# Minibinder design against a 4-vinyl reductase domain

The site on this target, a 4-vinyl reductase (4VR) domain-containing protein from Chloroflexota, posed a problem of mixed chemistry. A binder had to cover helices rich in aliphatic and aromatic side chains while accommodating the arginines and other polar groups among them.

Target sequence: MSGQLTNRYARQILDAARSLIGPEAYRDALRQAGLTRYEEALPPLSPEPGITFEEISAFCQAIRERFGPDGRWMLRRIGHEVLQRDLQAYGWVANLVRLVSGILQAPRERVYNAWQRAAAVVRTETGSSPQVWREGDWVYWENPSCPYCVGVSCAEPCCDLPAGVLEALTAWVLERPVGAIRVIEESCRGRGEPACRYRVEW

Starting 75-residue minibinder: NDDDEDEEEDEELEKKSTRLVRRLKRNGGSDDDIIQVLADGVKAYRKNHGPKHDFSFVLSDLSDENADEVLAALQ

Predicted complex (target, then binder):
């Protein structure tokens, strides 16, 4: 049923969250999620299993609750930061790839390719099963094993952290501000639906 | 000053690679030639920063065929 994030993937998320919400909110969210073991140190940089889907979901829920009406937006910002940090790790090569891909491929193909590779990373780092496809002008992401709402009951779709990652990835591909990209969660396991499903608009 | 030289080299490599790609596009160069400039750039970056990165993700918005061509050139 539930799985685990690798230490290195969990580290990326926790570090991004810590940088955006500050040390007091971060510590409170760790405590609420049962992650007190990380109050003094981030998960190690390793591919070994690190935290469970229940733990990361509870961490996201703690942030959602703490920031009230701004909680969903805060989770999207954390997703933006995760992606920006990933791209920074590759230095100027990421810029060259974007230039080359912009010459060789149309925008929707580039978004589709980028989402497919992000899905491959998610499969490796979480063991979950996201699928990506095109349907007309739309690019879709669907994950029946999404970590971010395990054990959560939501009135509206609530998996904003992965939506934020996809927003930032799409913005990077298209060379547009993140605010020009909208990833819409159409279906959410936290709402009782069989999978978390997203589509993107720009 | 070793760090300063590495940063200057990175800036020069990025500028050179960018200019070559744009020149190839402008002059009707083949897709394979453009991909080769990218592969050379990845090689140079890896030489300067070590092999610790999984470059398959950084190729993220290329088609599988083009990404595989870059990765093959890195061997």
């Amino acid at each position: 049923m539930s799985g685990q994030l690798t230490n290195r993937y969990a580290r990326q998320i926790l570090d991004a969250a810590r940088s955006l919400i500050g040390p007091e909110a971060y510590r409170d969210a760790l405590r609420q999620a049962g992650l007190t073991r990380y109050e003094e140190a981030l998960p190690p940089l390793s591919p070994e299993p690190g935290i469970t889907f229940e733990e990361i979901s509870a961490f996201c829920q703690a942030i959602r609750e703490r920031f009230g009406p701004d909680g969903r937006w805060m989770l999207r910002r954390i997703g933006h930061e995760v992606l920006q940090r990933d791209l920074q790790a590759y230095g100027w090569v990421a810029n060259l790839v974007r230039l080359v891909s912009g010459i060789l491929q149309a925008p929707r193909e580039r978004v589709y390719n980028a989402w497919q590779r992000a899905a491959a990373v998610v499969r490796t780092e979480t063991g979950s099963s996201p699928q990506v496809w095109r349907e007309g002008d739309w690019v879709y992401w669907e994950n029946p094993s999404c970590p971010y709402c395990v054990g959560v009951s939501c009135a509206e779709p609530c998996c904003d952290l992965p939506a934020g990652v996809l927003e930032a990835l799409t913005a990077w591909v298209l060379e547009r501000p993140v605010g020009a990209i909208r990833v819409i969660e159409e279906s959410c396991r936290g709402r009782g639906e069989p999978a978390c499903r997203y589509r993107v608009e720009w | 000053n070793d760090d300063d030289e590495d940063e200057e080299e990175d800036e020069e490599l990025e500028k050179k690679s960018t200019r070559l790609v744009r020149r190839l596009k402008r002059n009707g160069g083949s897709d394979d030639d453009i991909i080769q400039v990218l592969a050379d750039g990845v090689k140079a970056y890896r030489k300067n920063h070590g092999p610790k990165h999984d470059f398959s993700f950084v190729l993220s918005d290329l088609s599988d065929e083009n990404a595989d061509e870059v990765l093959a050139a890195l061997q």

All structures and outcomes here came from prediction, not measurement. Initially, binder helices 1 and 2 lay along the target's largely hydrophobic stretch from Tyr90 to Leu104, while helix 3 reached target Arg110 and Arg117. Each step applied swaps to the parent, the best binder up to that point.

Step 1. Ser17→His with Asp61→Ala was predicted to be beneficial, and both were kept. His17 lay against target Leu96, as serine had. Ala61 gave up a salt bridge to target Arg110, while binder Phe57 gained contact with target Leu83. Removing a partly buried carboxylate may have lowered the cost of shedding water, but neither swap was tested alone.

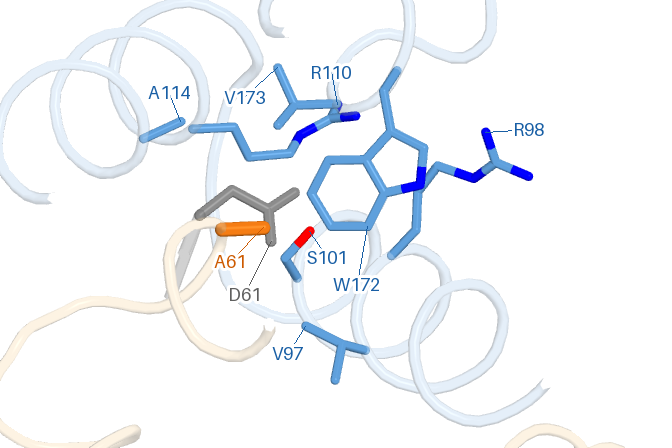
Asp61→Ala near target Ser101, Arg110 and Trp172, with the old side chain gray, the new one orange and target residues blue. These views use one predicted model apiece and draw its polar contacts as dashes; a bond that most other predictions lack is treated as absent in the text.

Step 2. Gly41→Trp with Phe55→Val was far less likely to bind, by the model. In the parent, Gly41 had grazed target Trp92, Val93 and Leu96, and Phe55 had covered target Tyr90 and Val93. The variant could not be placed reliably, so crowding at 41 and lost packing at 55 remained conjectures.

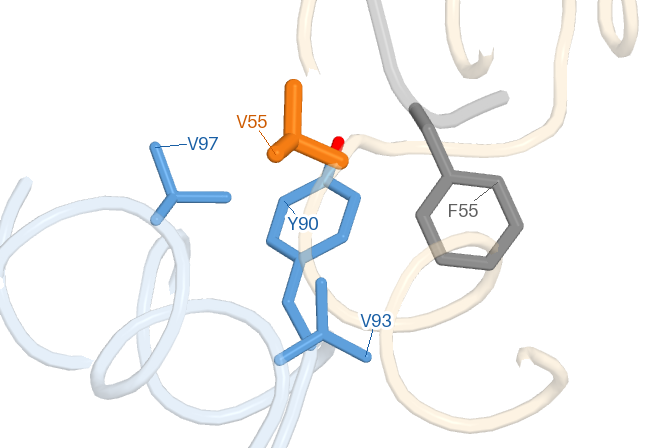
Phe55→Val, overlaid on the parent's pose, with target Tyr90, Val93 and Val97.

Step 3. His53→Ile with Asp64→Pro was superior by the score and became the parent. Ile53 settled against target Tyr90, which histidine had only brushed, and binder Tyr45 gained a hydrogen bond to the target's Ala89 backbone. Pro64 forfeited a salt bridge to target Arg117. Better nonpolar packing plausibly outweighed that loss.

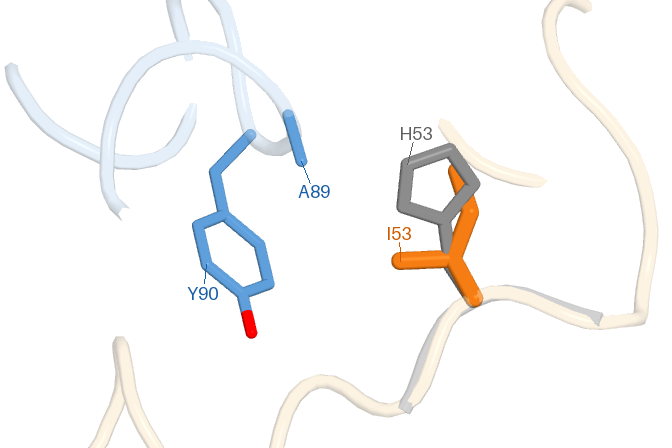
His53→Ile beside target Ala89 and Tyr90.

Step 4. Gly41→Val and Ser56→Glu together were predicted to impair binding severely. Val41 pressed on target Trp92 and Leu96, and Glu56 formed a salt bridge with target Arg117. However, binder Asp10 lost its hydrogen bond to Trp92 and binder Tyr45 changed backbone partners, suggesting that added bulk disturbed the fit.

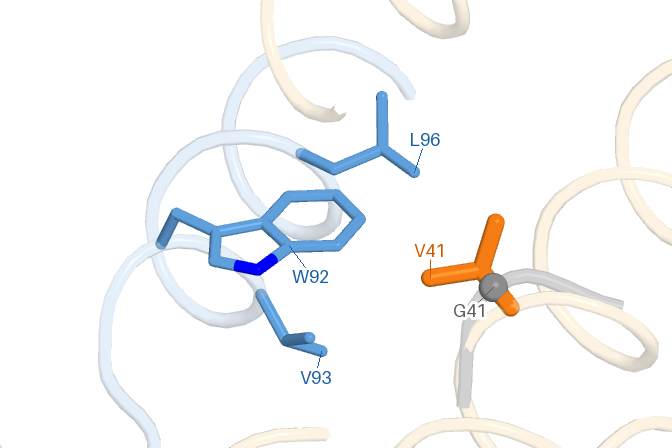
Gly41→Val with target Trp92, Val93 and Leu96.

Step 5. Ile53→Tyr with Ser63→Gln was inferior by the score. Tyr53 contacted target Ala89 as well as Tyr90. Gln63 kept the backbone hydrogen bond to target Gln105 and added a bond to target Glu109. These gains did not explain the decline.

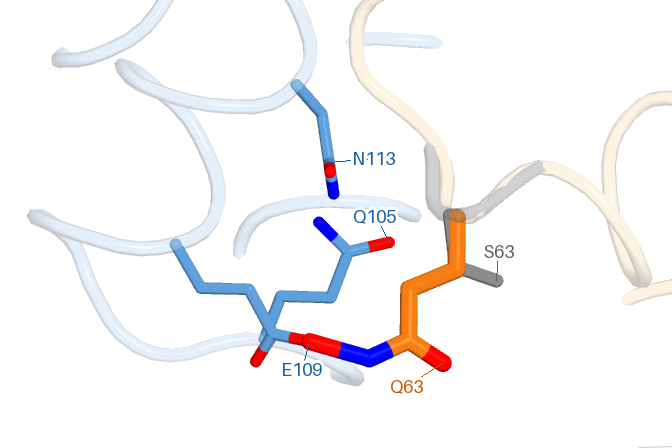
Ser63→Gln near target Gln105, Glu109 and Asn113.

Step 6. Lys25→Tyr was predicted to be neutral, so the parent stayed. Both side chains rested on target Ile103, where a ring apparently offered no more than lysine's hydrocarbon stem.

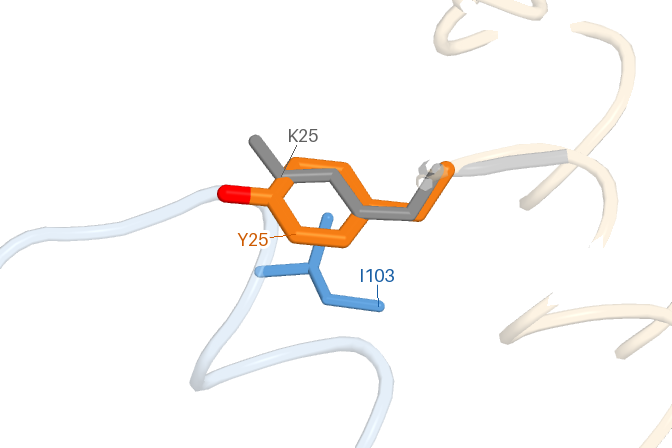
Lys25→Tyr beside target Ile103.

Step 7. Asp54→Pro was predicted to be strongly deleterious. The backbone hydrogen bond from this loop position to target Tyr90 disappeared, as did that from binder Ala61 to target Gln105. Proline lacks an amide hydrogen and restricts backbone angles, either of which could have upset the approach to helix 3.

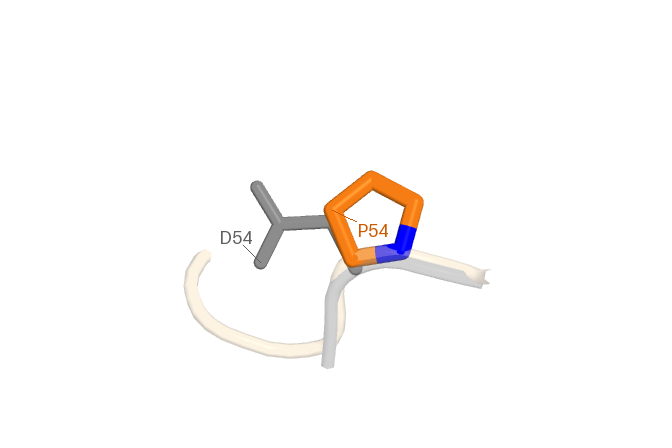
Asp54→Pro, with no target residue close enough to draw.

Step 8. Asp10→Gly with Val58→Leu left the design less likely to bind, by the model. Gly10 lost the hydrogen bond to target Trp92. Leu58 added contacts with target Val93 and Val97, but binder Phe55 came off Val93. Either the missing bond or the repacking could have been responsible.

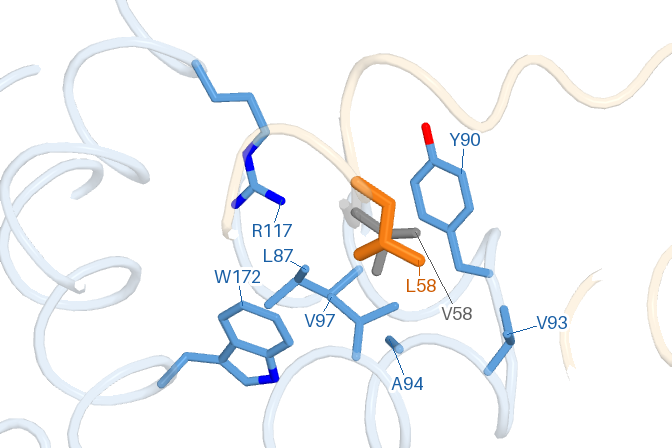
Val58→Leu among target Tyr90, Val93, Ala94, Val97 and Trp172.

Step 9. Ile35→Gln with Gly41→Lys was far inferior by the score. Gln35 still met target Leu104, though with a polar side chain. Lys41 lay on target Trp92 and Leu96, and binder Asp10 again lost its bond to Trp92, consistent with crowding around that ring.

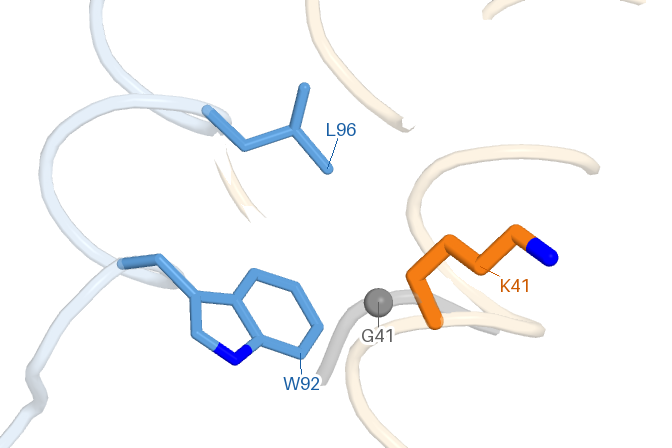
Gly41→Lys near target Trp92 and Leu96, with the parent overlaid on the new pose.

Step 10. Ser60→Gly was predicted to improve binding and was carried forward. Glycine preserved the backbone-to-backbone hydrogen bond with target Ala114 but no longer leaned on target Arg117, which now bonded to the backbone of binder Ser56. Removing the side chain may have given the arginine room to settle.

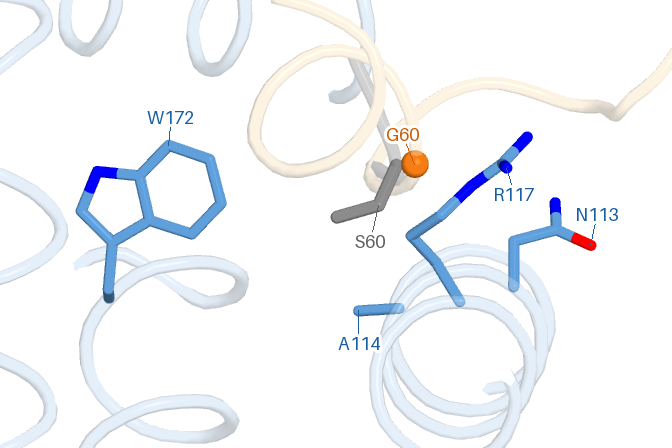
Ser60→Gly with target Asn113, Ala114, Arg117 and Trp172.

Step 11. Ser56→Asp was level with the parent by the score and was not kept. A salt bridge to target Arg117 replaced the backbone hydrogen bond, apparently an even trade.

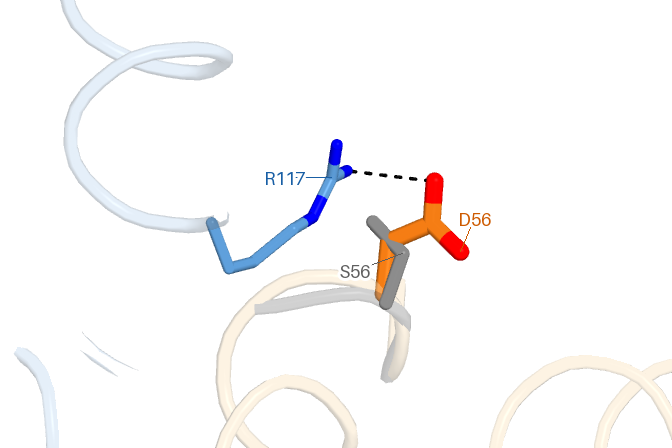
Ser56→Asp beside target Arg117.

Step 12. Glu14→Met with Lys25→Ile was predicted to be neutral, and the parent stood. Met14 stayed on target Trp92 but lost the hydrogen bond to target Asn95, while Ile25 maintained contact with target Ile103. Preserving the packing may have been enough.

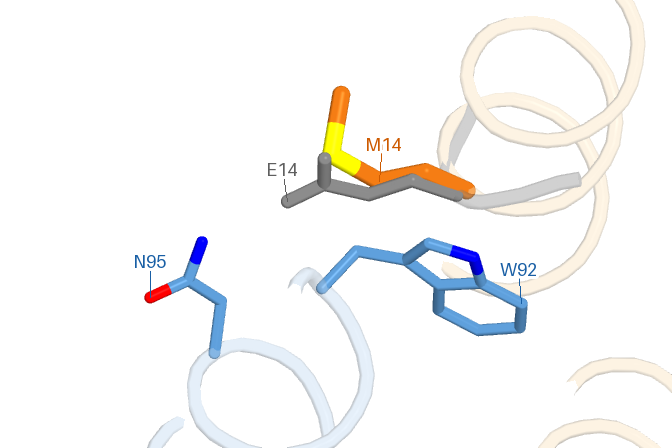
Glu14→Met with target Trp92 and Asn95.

Step 13. Leu13→Gln was about as likely to bind as the parent, by the model, and was set aside. Glutamine took over leucine's contact with target Trp92, suggesting that this position tolerated polarity.

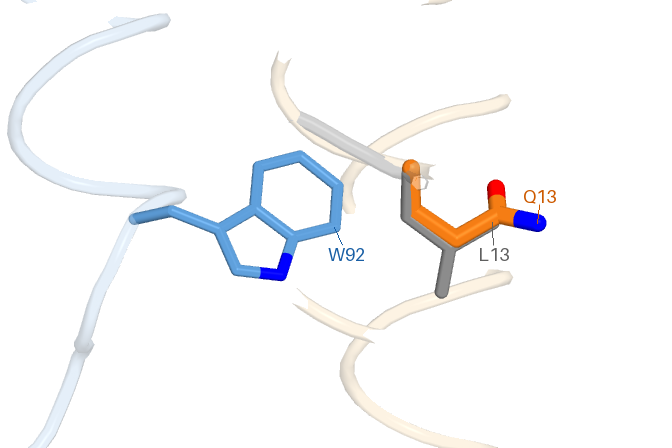
Leu13→Gln beside target Trp92.

Step 14. Lys25→Tyr with Gly41→Tyr was predicted to be deleterious. Tyr25 remained on target Ile103. Tyr41 covered target Trp92, Val93 and Leu96 and bonded to the Val93 backbone, but binder Leu13 left Trp92, and binder Asp10 and Glu14 lost their hydrogen bonds. Since Lys25→Tyr alone had been neutral in an earlier parent, position 41 was the likelier cause.

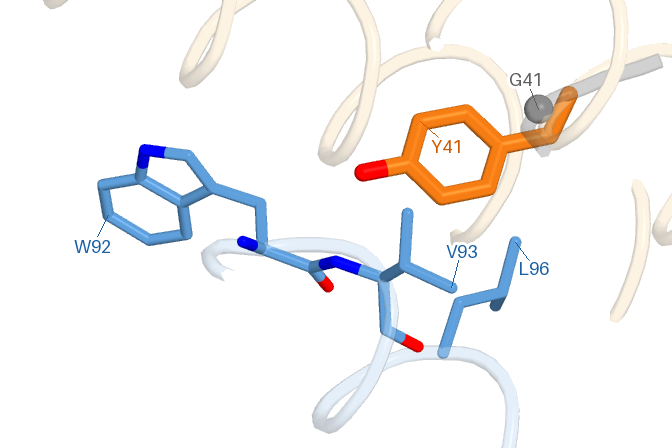
Gly41→Tyr with target Trp92, Val93 and Leu96.

Step 15. His17→Ser with Val58→Pro was predicted to impair binding greatly. Ser17 still touched target Leu96, but the binder shifted. Position 58 moved from target Tyr90, Ala94 and Trp172 to Leu83, Asp86 and Leu169, and binder Phe55 lost its packing. Proline probably distorted helix 3, although its effect was not isolated.

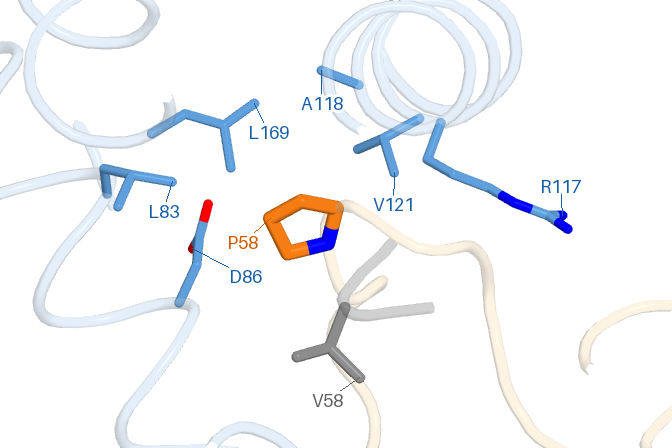
Val58→Pro near target Leu83, Asp86, Ala118 and Leu169, with the parent overlaid on the new pose.

Step 16. Phe55→Leu with Gly60→Asp was much less likely to bind, by the model. Asp60 exchanged the backbone bond with target Ala114 for a salt bridge to target Arg117. Leu55 scarcely reached target Tyr90 and Val93, binder Ile53 left Tyr90, and binder Tyr45 lost its bonds to the target backbone. The new charge pair seemingly could not offset these losses.

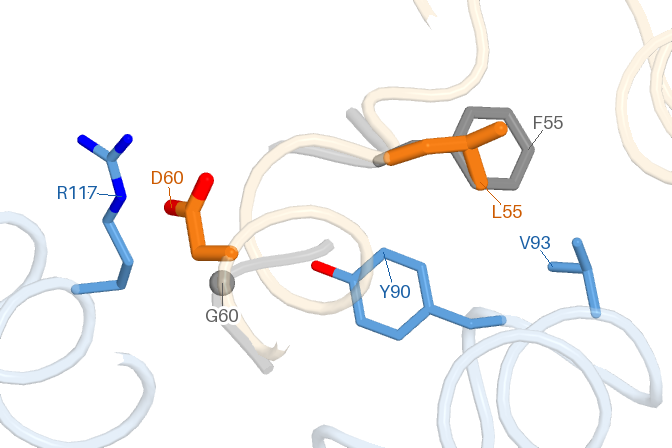
Gly60→Asp and Phe55→Leu with target Tyr90, Val93 and Arg117.

Step 17. Asp31→Ala with Asp33→Glu was predicted to be neutral, and neither was kept. Ala31 largely withdrew from target Leu104, position 33 had no lasting target contact either way, and binder Tyr45 lost its bond to target Ala89, all at little apparent net cost.

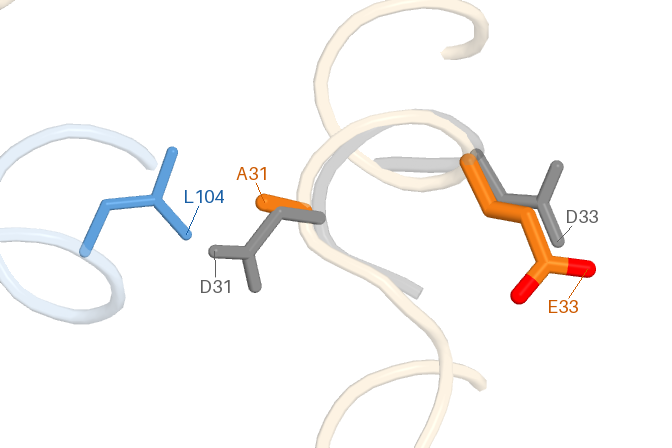
Asp31→Ala and Asp33→Glu with target Leu104.

The best design came from step 10 and carried Ser17→His, His53→Ile, Ser60→Gly, Asp61→Ala and Asp64→Pro. It was far superior to the start by the score, with a confidently predicted interface.

Final sequence: NDDDEDEEEDEELEKKHTRLVRRLKRNGGSDDDIIQVLADGVKAYRKNHGPKIDFSFVLGALSPENADEVLAALQ

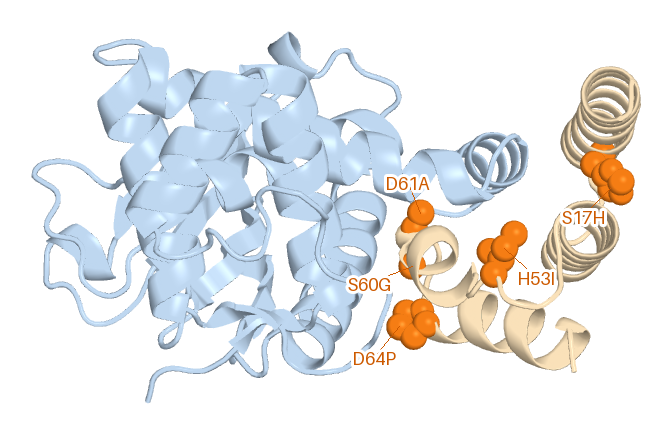
The final complex, with the target pale blue, the binder pale orange and side chains differing from the start as orange spheres.

Overall, the predictions favored a nonpolar interface secured by backbone hydrogen bonds. Aliphatic binder residues Val21, Ile34, Ile35 and Leu38 covered the target from Leu96 to Leu104. The binder's aromatic Tyr45, Phe55 and Phe57 and branched Ile53 and Val58 gathered around target Tyr90. Binder Asp10 bonded to target Trp92, while binder positions 54, 56, 60, 61 and 63 bonded through their backbones.

The predictions also favored small binder residues: glycine at 60 and, on evidence from paired swaps, glycine at 41 and alanine at 61. Positions 13, 14, 25, 31 and 33 tolerated change. The results argued against proline at 54 and, less directly, against bulk at 41, a smaller residue at 55, or leucine or proline at 58. No variant that added a salt bridge to target Arg117 was predicted to improve binding.